The target was UPF0102 protein A2912_02570 from Candidatus Buchananbacteria.

Target sequence: MDRLSLGKIGEKYARHYLWWRGYKILTANYRKRFGEVDLICKKGRTVVFVEVKTRRGLAAGWPEEAVTPEKLEKIMAAGLSYLAESRRRSDWRIDVLSILVNDQNQPIEIKHFKDVN

Starting nanobody, numbered sequentially along the chain: QVQLVESGGGLVQAGGSLRLSCAVSGRTFSVSRVGWFRQAPGKEREFVAGINLRDDYTYVADSAKGRFTISRDNAKNSVYLQMDSLKPEDTALYYCAARREDPDDPYLIYLDADYWGQGTQVTVSS

Structure prediction before any mutation:
């Protein structure tokens, strides 16, 4: 049995969710020394930097766990670097996907918090 | 109203192939995506593959990549799931599903759809 981290399981389901909801996946796990973005996608003319949070079971609390201002700055810095490297002059935003999986790592629920910055 | 009718399920040996069909009818002008989902006994429904009806761009879930292909025949208003190299783990009830243009809804059940078919059973024996 392949053992994937909970984060990689959540990222897989995030990609399924985003595609089904009309987003185009541009890249995953975009990393710089000063920050990283879990998923970068596009909805219409807006580029969306997505932070994916994954929890197993309801005992872990509510999935709306806030992203700290410091984390948002790192996501923004990495995301803006992506735009510069890809020569995009697009509107952008930061979203959070909170994903709840069961004990079999199947998704139960996704909350999509748009424009958290 | 949109109606989705699946067909093509059945019993097949491991390594075999099946082609599922989803006939899409009714007020379909607002439908932007059609996809296939599956649910095995005791498991949650999961995404398998989808097609964007605007540009024919397809997306196949990692578990099915390289084995399943989604396509459509616009003249027949049908979407197909070609399933090759079938495994016992692919045994499930397969549903066709459709979405209209994305509504702004911040709280969702995983991979919800506007319309669902009745499902067609695929059983893969060893």

All structures and binding effects described here were computed, not measured.

The first design paired R99->W with L108->R in the binder's CDR3 and was classified as affinity-reducing in the prediction. R99 had rested against target W20 and R21, despite sharing the latter's charge, and L108 against target Y17 and R21. The variant could not be placed reliably. An arginine at 108 may have been repelled by R21, but neither mutation was tested alone. The starting design remained the incumbent.

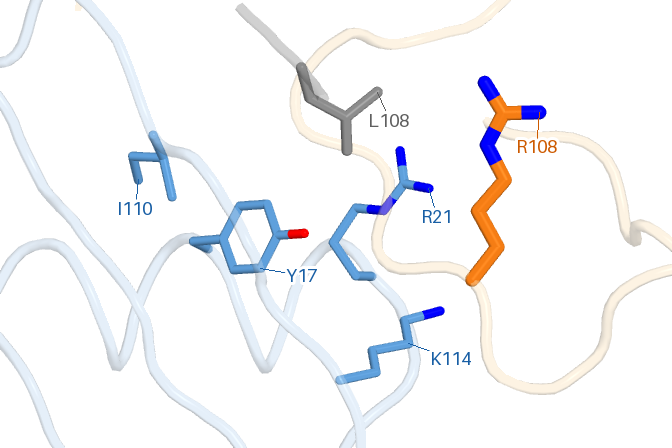
L108->R is laid onto the earlier pose near target Y17, R21, I110 and K114, with the old side chain gray, the new one orange and target residues blue. Here and below, any dashes link polar atoms that lie close in one sampled model; the text goes by what most predictions agree on, which may be fewer bonds.

With Y59->W in CDR2, the binder's predicted hold on the target loosened. The tyrosine had lain against target H16 and W19, whereas the tryptophan variant had no dependable pose. The larger ring may not have fitted beside these helix residues, and it was dropped.

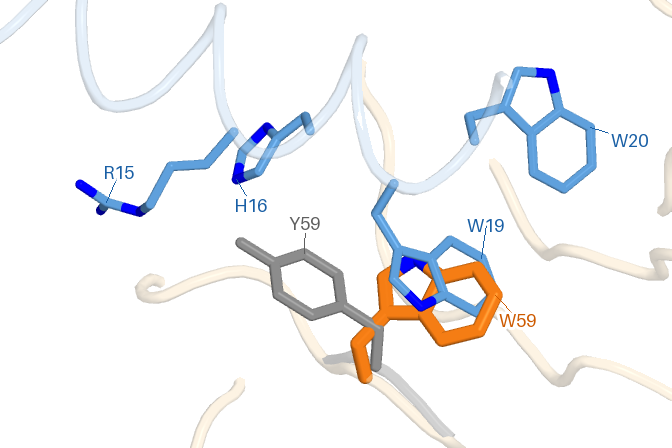
Y59->W is laid onto the earlier pose beside target R15, H16, W19 and W20.

Computed binding strength for the CDR3 variant Y110->E seemed lower than for the incumbent. The tyrosine had nestled against target Y13, P107 and I110 and hydrogen-bonded to target H16. The variant's placement was uncertain, but a charged glutamate was probably a poor substitute for a ring on this largely nonpolar patch. Y110 stayed.

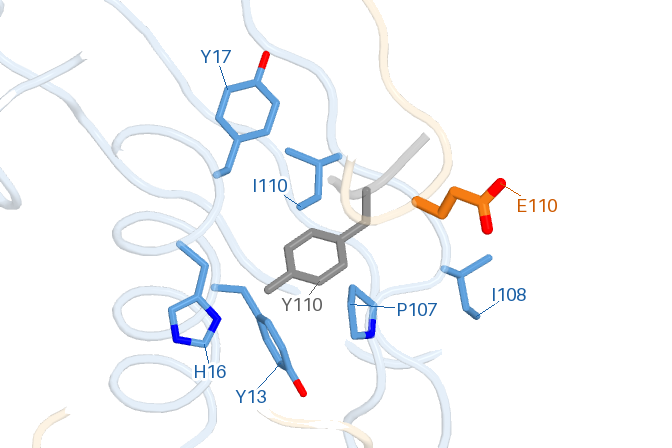
Y110->E is shown with target Y13, H16, Y17, P107, I108 and I110.

The design combining P106->S and Y107->P in CDR3 was predicted to be a better binder than the incumbent. P106 had made a backbone hydrogen bond with target H112, which serine only grazed. Y107 had touched target W62 and K111 and hydrogen-bonded to target E109, while the new proline lay against target Y17 and R21. Binder L108 lost its packing with Y17, and binder Y110 its bond to H16. Moving the proline along may have reshaped the loop favorably, though neither mutation could be credited separately. Both were carried forward.

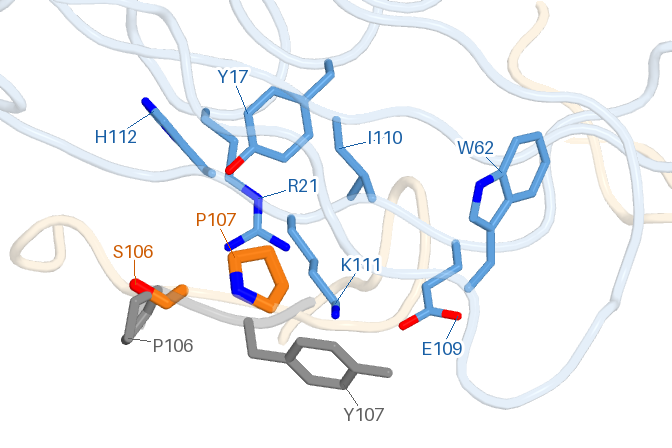
P106->S and Y107->P are shown with target Y17, R21, W62, E109, K111 and H112.

Relative to the new incumbent, I51->M in CDR2 did not appreciably alter the modelled association. Both hydrophobic side chains merely brushed target W19, so there was probably little to gain or lose. Isoleucine was retained.

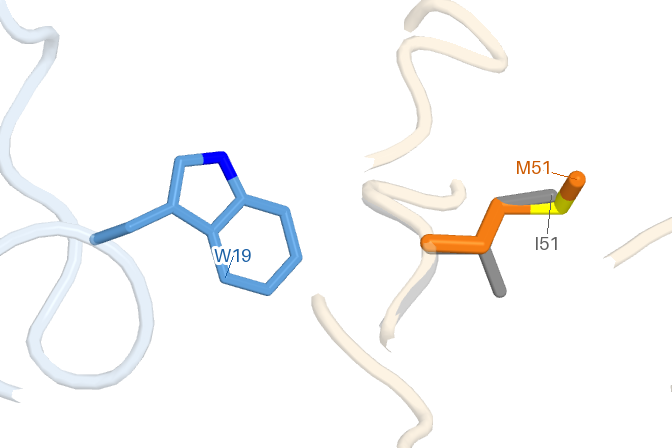
I51->M is shown beside target W19.

The CDR3 mutation I109->P was classed as affinity-enhancing by the computation. Isoleucine had only skimmed target R21 and I110, and proline made no lasting contact. Elsewhere, binder D105 gained a hydrogen bond to target Y23, and binder Y110 reached target E109. Proline restricts the backbone and may have helped by positioning its neighbors. This design became the incumbent.

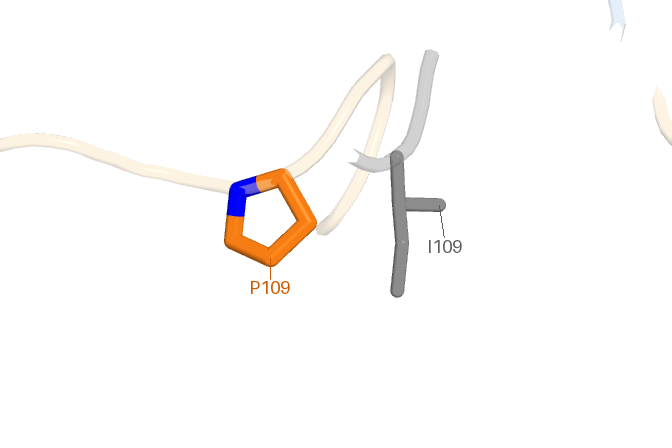
I109->P is shown with no target residue close enough to draw.

With L108->G in CDR3, the modelled grip tightened. By then the leucine had only a glancing contact with target R21. Glycine lightly touched target Y17, R21 and I110, while binder Y110 lost its contact with target E109. Shedding a little-used side chain may have let the loop settle closer or bend more easily. The glycine was kept.

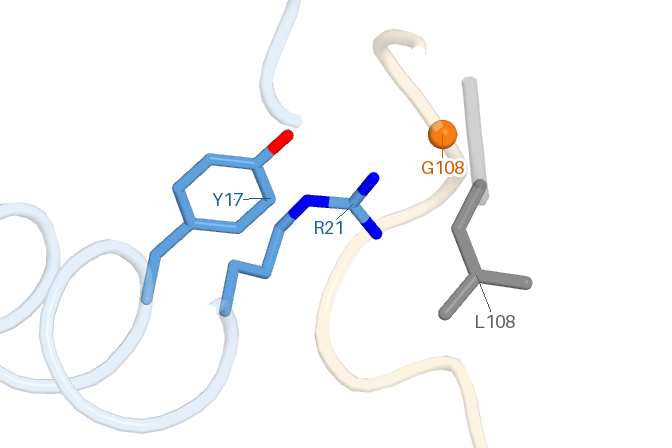
L108->G is shown near target Y17 and R21.

Predicted binding for Y57->S in CDR2 appeared stronger than for the incumbent. Tyrosine had pressed against target W19, which serine hardly reached, but binder Y59 gained a hydrogen bond to target R15. The smaller residue may have given Y59 room to adjust, outweighing the lost packing. This mutation was also adopted.

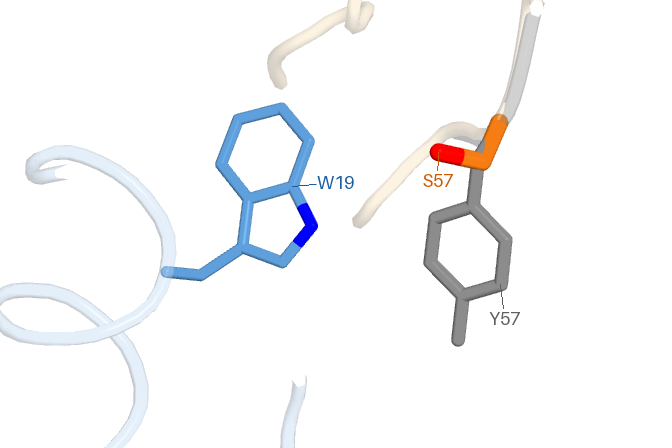
Y57->S is shown next to target W19.

The design carrying R33->E in CDR1 and D112->L in CDR3 was predicted to be a far worse binder than the incumbent. R33 had hydrogen-bonded to the backbone of target W19 and lain against target W19, W20 and G22. D112 had formed a backbone hydrogen bond to target W20 and a salt bridge with target R21. No trustworthy pose emerged for the variant. Glutamate lacks arginine's reach and hydrogen-bond donors, and leucine cannot form a salt bridge, so either mutation could have been responsible. Both were discarded.

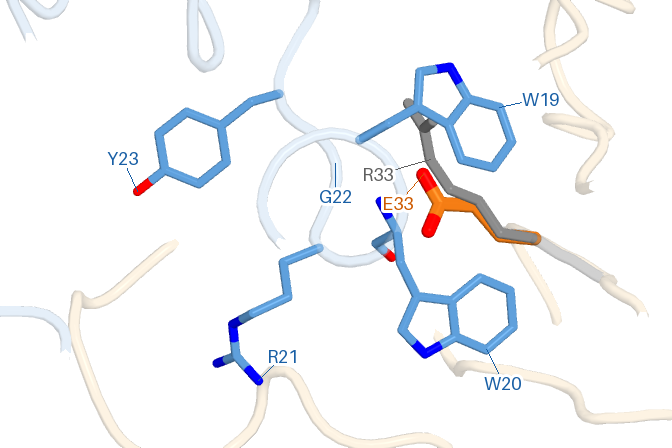
R33->E is laid onto the earlier pose near target W19, W20, R21, G22 and Y23.

Compared with the incumbent, E101->D in CDR3 left the computed association about the same. Neither residue consistently touched the target, and the shorter side chain kept the same charge. The incumbent stood.

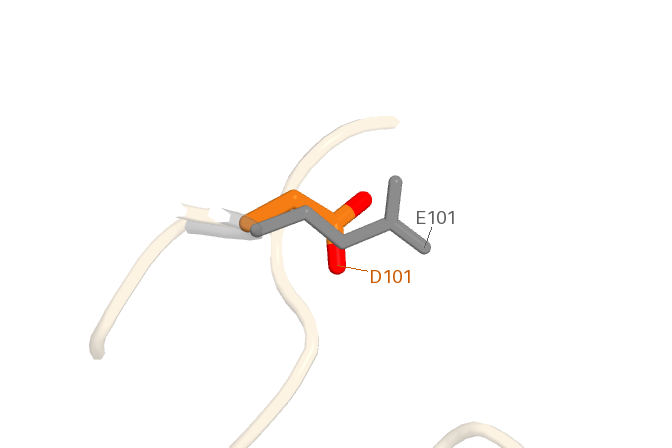
E101->D is shown with no target residue within drawing distance.

The CDR1 mutation S32->A was classified as affinity-neutral in the model. Neither serine nor alanine engaged the target steadily, which suggested that the hydroxyl contributed little. It was not carried forward.

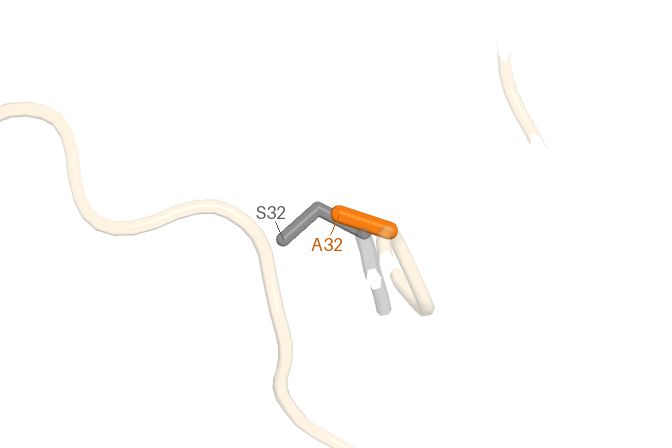
S32->A is shown without target residues, none being near enough.

With F29->S, also in CDR1, the expected hold on the target was essentially unchanged. This position had no persistent target contact before or after, which probably explained why losing a whole ring mattered so little. F29 was retained.

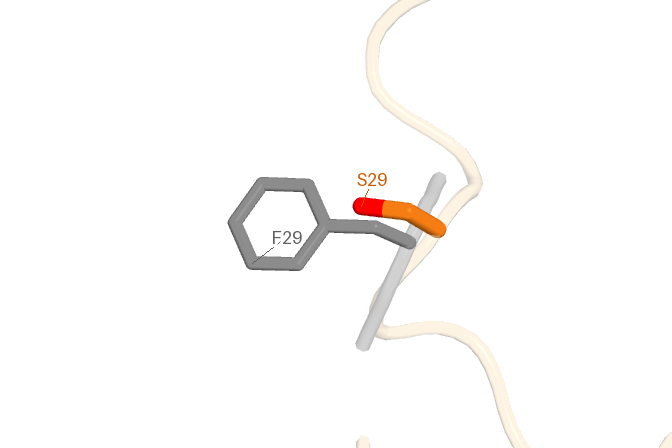
F29->S is shown with no target residue close enough to include.

Modelled binding strength for S106->L in CDR3 seemed level with the incumbent's. By this stage serine made a backbone hydrogen bond to target R21, and leucine preserved it, as a main-chain interaction allows. Binder P107 gained contact with target H112, while binder D62 lost contact with target K12. Serine stayed.

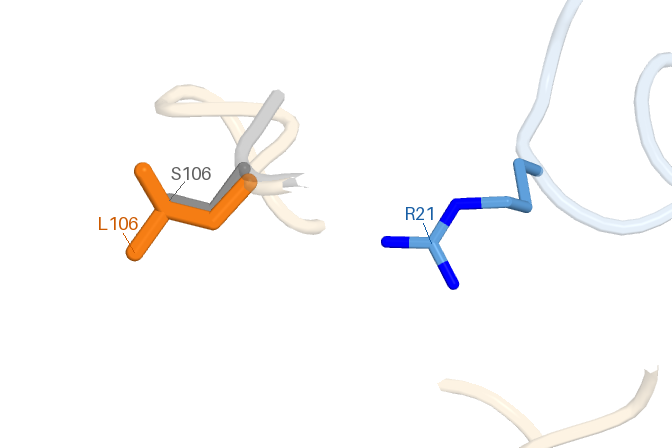
S106->L is shown beside target R21.

The design joining E101->D with L111->V in CDR3 was computed to bind better than the incumbent. Neither position held a stable target contact before or after, although L111 had touched the target in the starting design. Binder E44 gained a backbone hydrogen bond to target Q106, binder F47 met target W20, and binder P107 met target H112, while binder Y110 lost contact with target Y17. Since E101->D alone had been neutral, the gain pointed to L111->V, by itself or together with D101, probably through an indirect adjustment of the fit. Both mutations entered the incumbent.

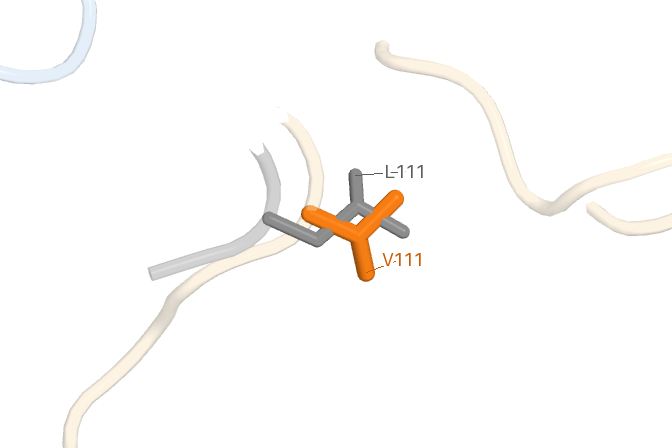
L111->V is shown with no target residue near enough to draw.

Relative to that incumbent, P107->E in CDR3 made no real difference to the predicted association. Glutamate kept proline's contacts with target H112 and K114 and added a backbone hydrogen bond to target R21, to which binder S106 also gained a hydrogen bond. These additions did not explain the level outcome, and proline was retained.

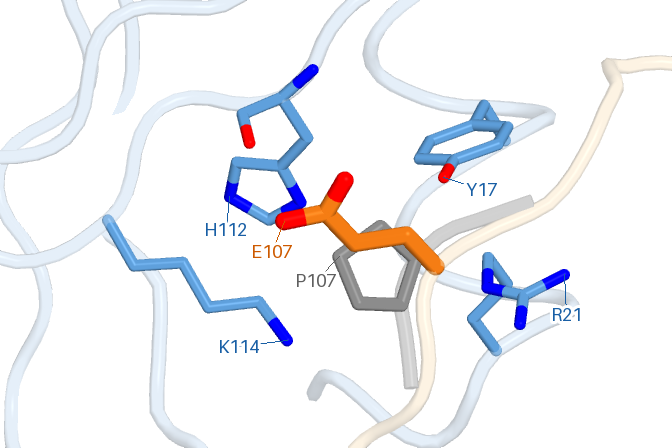
P107->E is shown with target Y17, R21, H112 and K114.

The best design overall carried Y57->S, E101->D, P106->S, Y107->P, L108->G, I109->P and L111->V. It was predicted to bind far better than the starting nanobody, with a confidently modelled interface.

Final sequence: QVQLVESGGGLVQAGGSLRLSCAVSGRTFSVSRVGWFRQAPGKEREFVAGINLRDDSTYVADSAKGRFTISRDNAKNSVYLQMDSLKPEDTALYYCAARRDDPDDSPGPYVDADYWGQGTQVTVSS

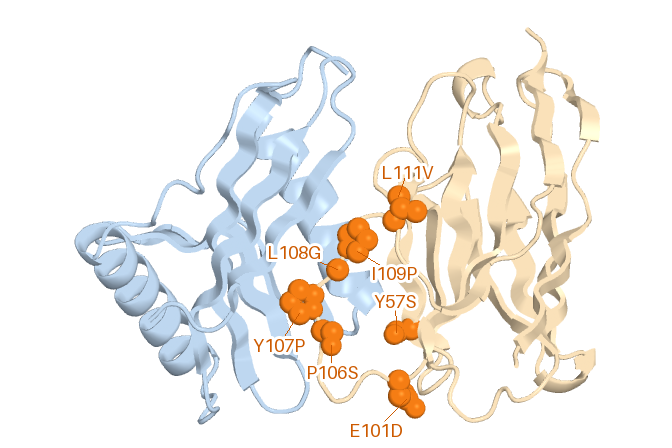
The final complex is shown with the target pale blue, the binder pale orange and the side chains that differ from the start as orange spheres.

Overall, the predictions favored a binder that covered the target helix bearing H16, W19 and W20 with aromatic and other nonpolar side chains, supplied by binder F37, F47, Y59 and A97, with R33 and R99 adding packing and hydrogen bonds to the target backbone. Tyrosine suited binder position 59, where it also bonded to target R15, and position 110, where it lay against target Y13, H16, P107 and I110. Acidic residues met the surrounding positive charges: binder D62 paired with target R15, D112 with target R21, and D105 with target K43, R93 and K114, although D62 and D105 were never varied.

The predictions also favored a small residue at binder position 57 and a compact CDR3 stretch, with proline or glutamate at 107, glycine at 108 against target Y17, proline at 109 and valine at 111 alongside D101. They argued against tryptophan at 59, glutamate at 110, R99->W combined with L108->R, and above all R33->E combined with D112->L.